Fitting a helical minibinder to the loops of an ASCH domain

A site made mostly of loops poses a mixed chemical problem. Its aromatic and aliphatic side chains offer surface to bury, but between them lie backbone amides and carbonyls that need hydrogen-bond partners once water is pushed aside. Here such a site belongs to an ASCH domain-containing protein from Streptomycetaceae, and the binder is a helical miniprotein of 93 residues. Every structure and outcome below is a prediction, and none comes from measurement.

Target sequence: MKALTVRQPWAGAIAHQTKCVENRSWKLPTKHEGARILIHAGAQPDRHAQVYGDHLDVYSAVVAVATIAGCHFDNGNQVCCSYWAQPNLYHWELADVVTLPEPVPAKGALGFWTPAEDLLAAVEQQLQAVTR

Starting binder: DALAKAIMEKYGDMPLFKAADRIRRYFKKRGQSQAAAVLVRIMKFSAEGDFKQAYKLFKLFYKDAVKPNYSKLTEEVRENIAELEKLLEKAAQ

Computed backbone of the complex, before any changes:
């Protein structure tokens, strides 16, 4: 299982505000299509973006698990997929988002990165608690 | 921001653009950059005469930015949102 680092407030919006896209300048690699991933809130916020809501001040922690269901490009000529979609970017489609009751502290890395086994175990404990 | 100002220079006397710009400025003053950017896009579609796209984007804005936060909005901005919806719906027909 891989992880993807996302800056706040976007990580919190995925976890708590039904944000169903990740806006990226490059296409989702086909090997990651359909993958279940950890959503990791990065160490630094996106300083040009603010959003109403709680839980947008969590940094350096896993906040949710999601499926990357697909990818499409938005050329900006029509309204695309959702309110969260930014034009002239690839939209990595997120589905089946499960928010962790407690964020799990972790360092991030660039791109799709491999979580340590203790991080995966801590996340799995959280997921079992949600499904109960 | 520059795009919104350019649109208002050309269309600022029209009620649709006045309402949209008031809503955009409300969110911008409060640091709500996602909502403000979406309002700029609604204004851009409207300036291009594509009122169906403008109205479609407004409905997404209402669902994700307005409805969950309605109690936090001032009465004035609520009125401007209602006016913008009415004007866009009419223009999109």
């Amino acid at each position: 299982m891989k992880a993807l680092t996302v800056r706040q407030p976007w990580a919190g919006a995925i976890a708590h505000q039904t944000k169903c896209v990740e806006n990226r300048s490059w296409k989702l690699p086909t090997k990651h299509e359909g993958a279940r991933i950890l959503i990791h809130a990065g160490a630094q916020p996106d300083r040009h973006a603010q959003v109403y809501g709680d839980h947008l001040d969590v940094y350096s922690a896993v906040v949710a698990v999601a499926t990357i269901a697909g990818c499409h490009f938005d050329n900006g000529n029509q309204v695309c997929c959702s309110y969260w979609a930014q034009p002239n970017l690839y939209h990595w489609e997120l589905a089946d988002v499960v928010t962790l009751p407690e964020p799990v502290p972790a360092k991030g890395a660039l791109g799709f990165w491999t979580p340590a086994e203790d991080l995966l175990a801590a996340v799995e404990q959280q997921l079992q608690a949600v499904t109960r | 921001d520059a795009l919104a100002k350019a649109i208002m220079e050309k269309y600022g006397d029209m009620p649709l653009f006045k309402a949209a710009d008031r809503i955009r400025r409300y969110f911008k003053k409060r640091g709500q950059s996602q909502a403000a950017a979406v309002l700029v896009r609604i204004m851009k579609f409207s300036a291009e005469g594509d009122f169906k796209q403008a109205y479609k984007l407004f409905k997404l804005f209402y669902k994700d930015a307005v409805k969950p936060n309605y109690s936090k909005l001032t009465e004035e901005v609520r009125e401007n949102i209602a006016e913008l919806e009415k004007l866009l719906e009419k223009a999109a027909q």

The binder's third and fourth helices lie against the target loop carrying V79 and Y83, while the binder's own loops approach a second target stretch, H48 to Y52. Each mutant is made from and compared with the template, meaning the best design so far.

Q53T changes a helix 4 glutamine that rests against target Q78 and V79 and hydrogen-bonds to the V79 backbone. Predicted binding is greatly reduced. The mutant has no reliable placement on the target, perhaps because threonine is too short to reach that backbone.

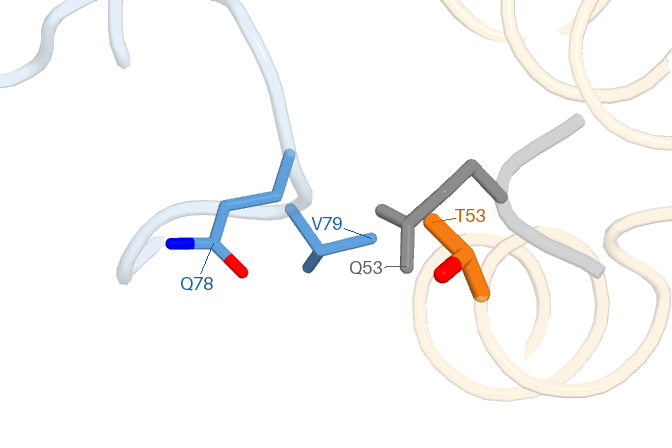
Q53T beside target Q78 and V79, with the old side chain in gray, the new one in orange and target residues in blue. Throughout, dashed lines are the polar contacts of just the one model drawn; the text goes by what most predictions agree on, which may be fewer bonds.

Y26E replaces a helix 2 tyrosine that only grazes target Y52. This is a poorer predicted binder. The glutamate finds no lasting partner, and binder F61 loses contact with target Y83, which suggests that the tyrosine helps hold nearby parts of the binder in position.

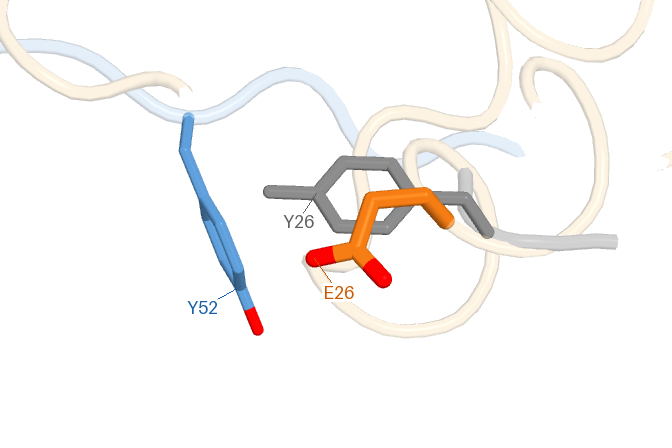
Y26E and target Y52.

In helix 3, F45L alters the ring lying across target N77, Q78 and V79. Computed binding goes down sharply, and no dependable complex emerges. A broad, flat ring probably covers this stretch of loop in a way that branched leucine cannot.

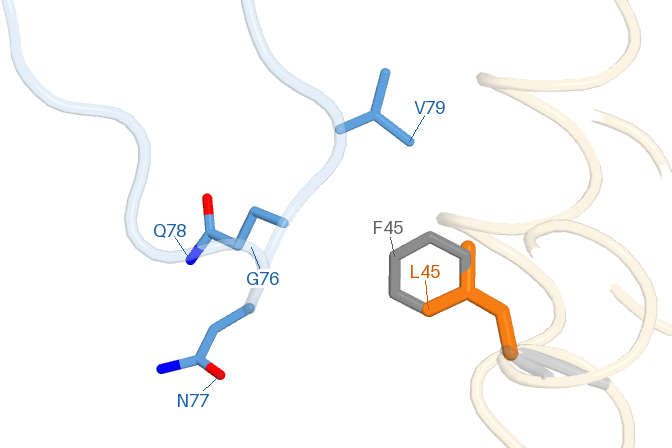
F45L laid onto the template's pose, with target G76, N77, Q78 and V79.

K44R exchanges a helix 3 lysine that has no persistent contact with the target. Predicted binding is essentially unchanged. Arginine stays just as uninvolved, as might be expected of a swap that preserves charge outside the interface.

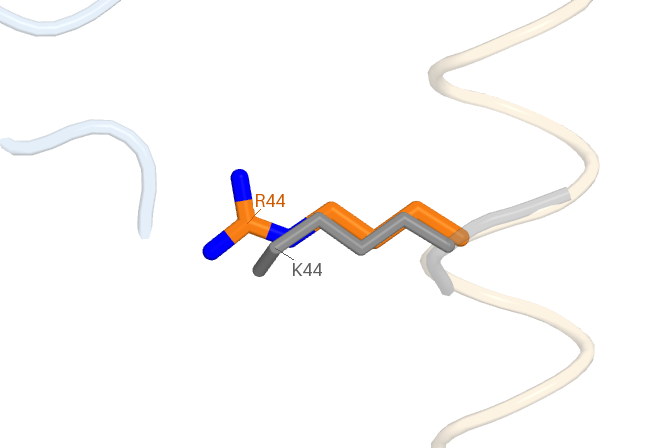
K44R, with no target residue near enough to draw.

V38F enlarges a helix 3 valine that sits against target Y83. The result is a large predicted loss, with no convincing bound arrangement. The likely cause is crowding, with the new ring taking space that the target tyrosine needs.

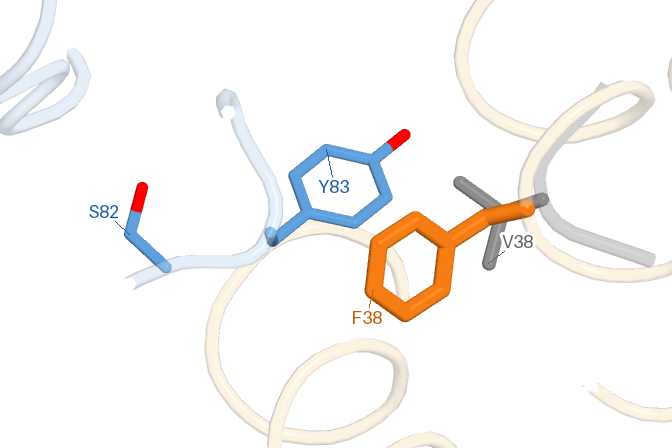
V38F next to target S82 and Y83.

A35R puts a long, charged side chain on a helix 3 residue whose backbone hydrogen-bonds to target Y83. The mutant is predicted to bind far worse, and its position on the target becomes uncertain. Such a close backbone approach may leave room for only a small side chain.

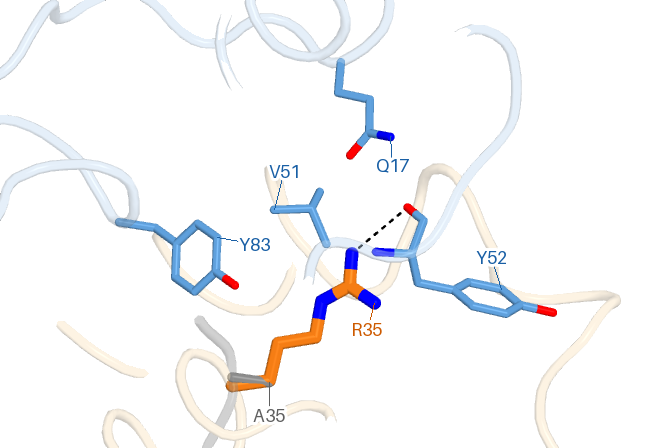
A35R among target Q17, V51, Y52 and Y83.

L73F changes a leucine in the loop after helix 4 that makes no consistent target contact. Predicted binding is improved. Both the new phenylalanine and binder K72 now lean on target Y52, so the larger ring plausibly closes a gap beside that tyrosine. This mutant becomes the template.

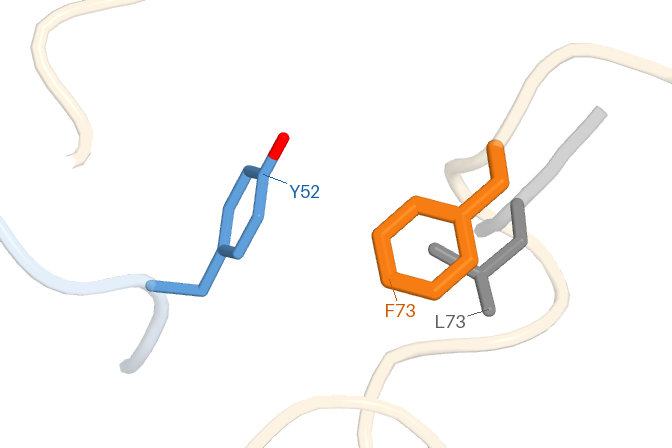
L73F with target Y52.

R41V removes a helix 3 arginine that hydrogen-bonds to the backbone of target G76 and lies against P87. Computed binding falls steeply, leaving no well-defined complex. Valine has neither the reach nor the hydrogen-bond donors of arginine, and either lack could matter.

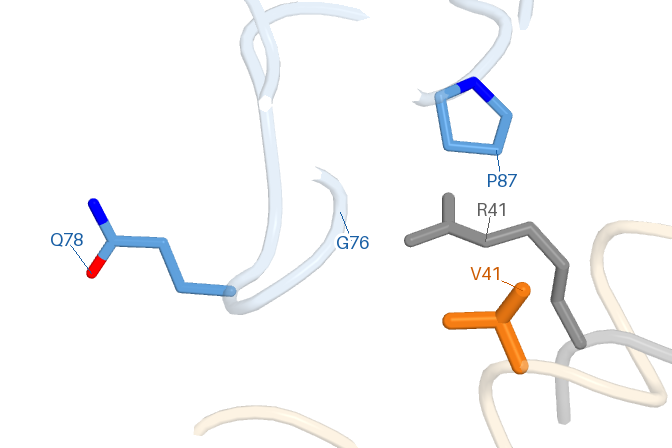
R41V near target G76, Q78 and P87.

G31E adds an acidic side chain in the loop before helix 3, where glycine just brushes target Q50. It brings a predicted gain and is carried forward. E31 hydrogen-bonds to target H48, and its backbone pairs with that of Q50. Binder Q32 shifts its hydrogen bond from the backbone to the side chain of target Y52 and leaves V51, while binder F27 leaves Y52. The new polar contacts seem to outweigh the lost packing.

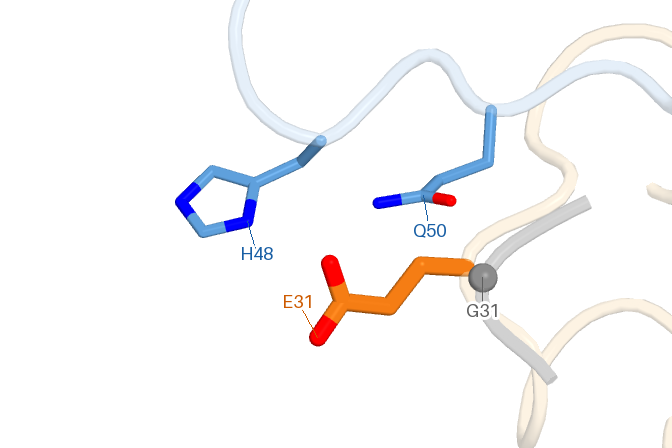
G31E alongside target H48 and Q50.

N69L makes a binder loop residue that touches target Y52 hydrophobic. This is a much poorer predicted binder. Leucine still meets Y52, but binder E31 and Q32 lose their hydrogen bonds to target Q50 and Y52, while binder S33 and D64 gain bonds to target Q50 and W84. These trades do not clearly explain the drop, though asparagine may help shape its loop.

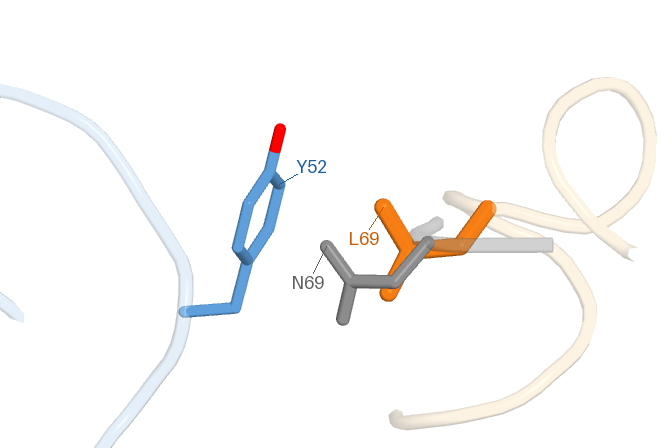
N69L beside target Y52.

A65D introduces a charge where a helix 4 alanine touches target Y83. Predicted binding is severely reduced, and the binder cannot be placed with confidence. Burying a carboxylate against the ring probably strips away its water with little in return.

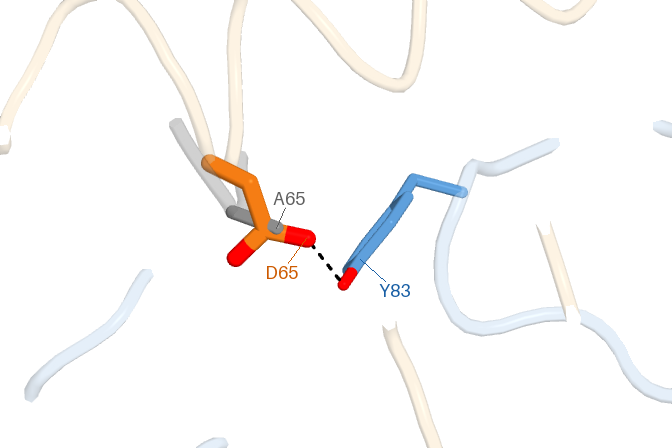
A65D and target Y83.

Next door, D64F replaces an aspartate that also lies against target Y83. Computed binding goes down a long way. Phenylalanine contacts target Y83 and W84, and packing grows around Q50 to Y52, but binder Q32, A35 and R41 lose their hydrogen bonds to the target. The bulky ring may shift the binder out of register.

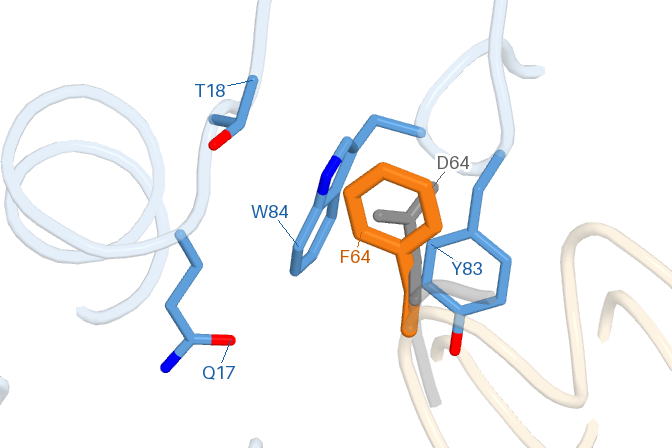
D64F with target Q17, T18, Y83 and W84.

Q34H changes a helix 3 glutamine that nestles among target W10, Y83 and W84 and hydrogen-bonds to the Y83 backbone. The mutant is predicted to bind far better and becomes the template. Histidine keeps all those contacts. Binder Y26 gains a hydrogen bond to target Y52, while binder Q32 and A35 lose theirs to target Y52 and Y83. A flat, rigid imidazole plausibly fits these aromatic surroundings better than a flexible amide, while still satisfying the backbone.

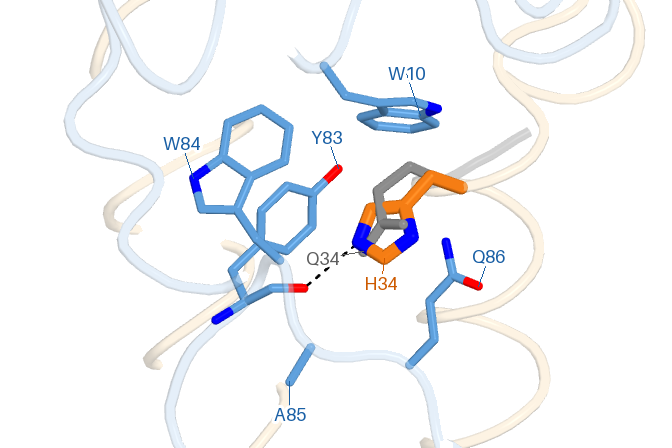
Q34H among target W10, Y83, W84, A85 and Q86.

Q32N shortens a binder loop residue that touches target Q50 and Y52. Predicted binding is reduced. Asparagine stays against Q50 and hydrogen-bonds to its backbone, but no longer reaches Y52, and binder S33 loses its backbone pairing with target H48. New contacts from binder E31 to target Q50 and from binder D64 to target W84 apparently do not compensate.

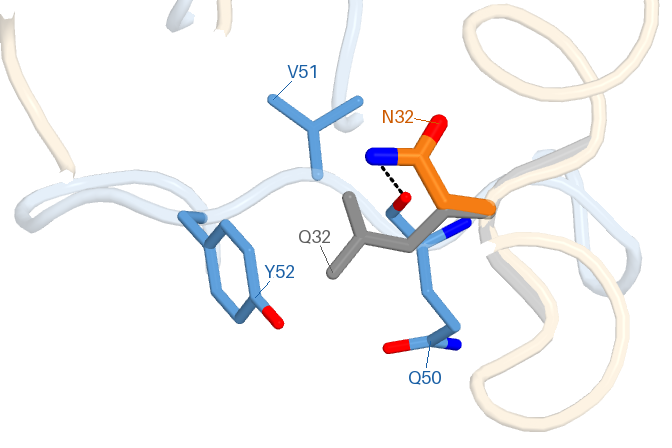
Q32N near target Q50, V51 and Y52.

At the start of helix 3, S33A alters a serine that hydrogen-bonds to the backbone of target H48 through both its hydroxyl and its own backbone. Computed binding holds about level, and the template keeps serine. Alanine retains the backbone pairing, so the hydroxyl appears dispensable.

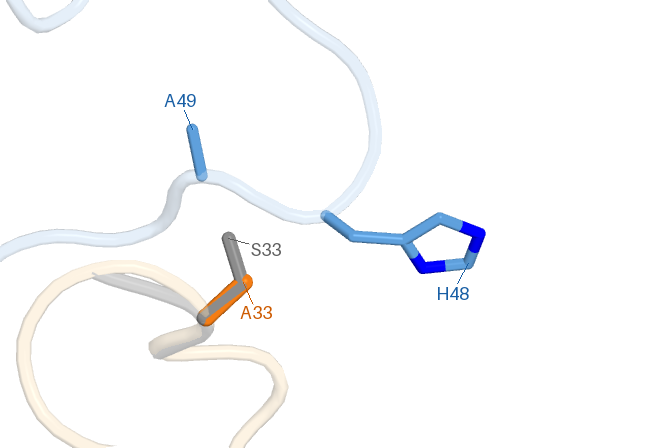
S33A beside target H48 and A49.

D64P puts proline in place of the helix 4 aspartate bordering target Y83. A large predicted loss follows. Proline still touches Y83, but binder S33 loses its backbone pairing with target H48, and binder R41 its bond to target G76. Proline probably distorts the helix. Since phenylalanine here also costs the R41 bond, this position may influence how the whole binder sits.

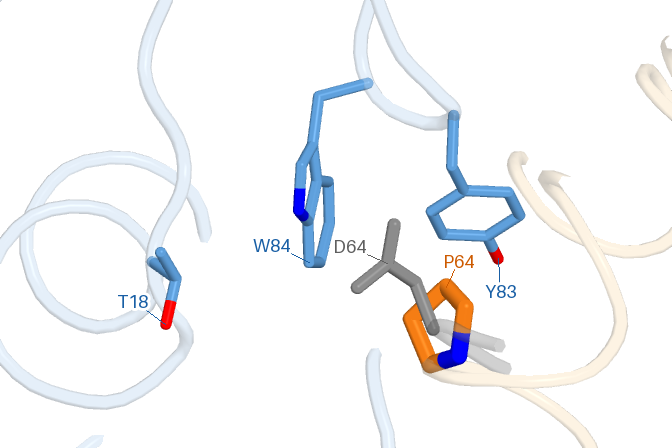
D64P with target T18, Y83 and W84.

L60V trims a helix 4 leucine that covers target S82 and Y83. The mutant is predicted to bind much worse. Valine reaches only Y83, and the backbone pairing of binder S33 with target H48 disappears. A shorter side chain that is less suited to helices likely loosens the fit.

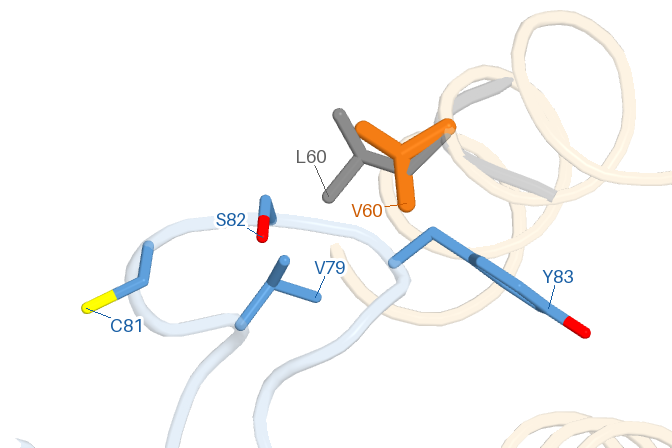
L60V near target V79, C81, S82 and Y83.

S33T adds a methyl group to the serine bonded to the backbone of target H48. Predicted binding hardly moves, and the mutation is not kept. Threonine retains the side-chain hydrogen bond and trades the backbone pairing for packing against H48. Together with alanine, it suggests that neither bond is essential by itself.

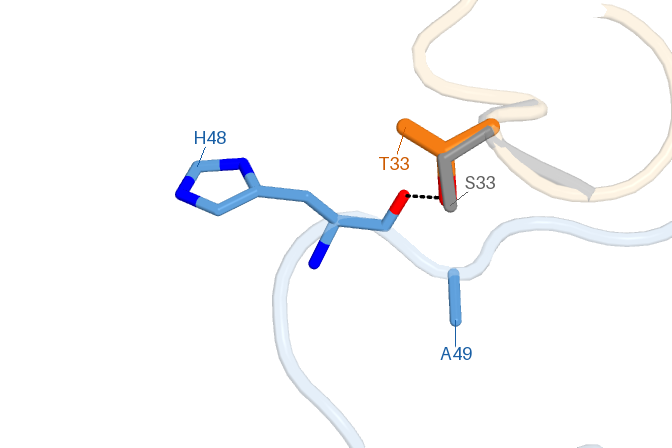
S33T alongside target H48 and A49.

The best design overall is G31E+Q34H+L73F, a far better predicted binder than the starting protein, with a confidently modelled interface.

Final binder: DALAKAIMEKYGDMPLFKAADRIRRYFKKREQSHAAAVLVRIMKFSAEGDFKQAYKLFKLFYKDAVKPNYSKFTEEVRENIAELEKLLEKAAQ

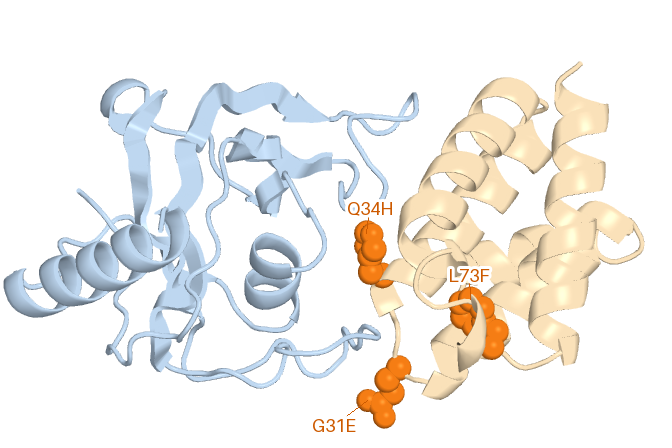
The final complex, with the target in pale blue, the binder in pale orange and the side chains of G31E+Q34H+L73F as orange spheres.

The predictions favor a binder that surrounds target Y83 closely, using V38, L60, F61, D64 and A65, with a small residue at binder position 35. At position 34 they prefer histidine, a polar ring that meets target W10 and W84 while bonding to the Y83 backbone. Along target G76 to V79, they favor the flat ring of binder F45 and the long polar side chains of R41 and Q53, which reach the target's backbone.

At the other target loop, predicted binding benefits from binder E31 near H48 and Q50, and from binder F73 against Y52, with binder Y26, Q32 and N69 retained. Binder position 33 accepts several small residues, and position 44 takes lysine or arginine. The predictions argue against shortening the side chains that reach into the target's loops, making position 69 hydrophobic, or adding bulk, new charge or proline around target Y83.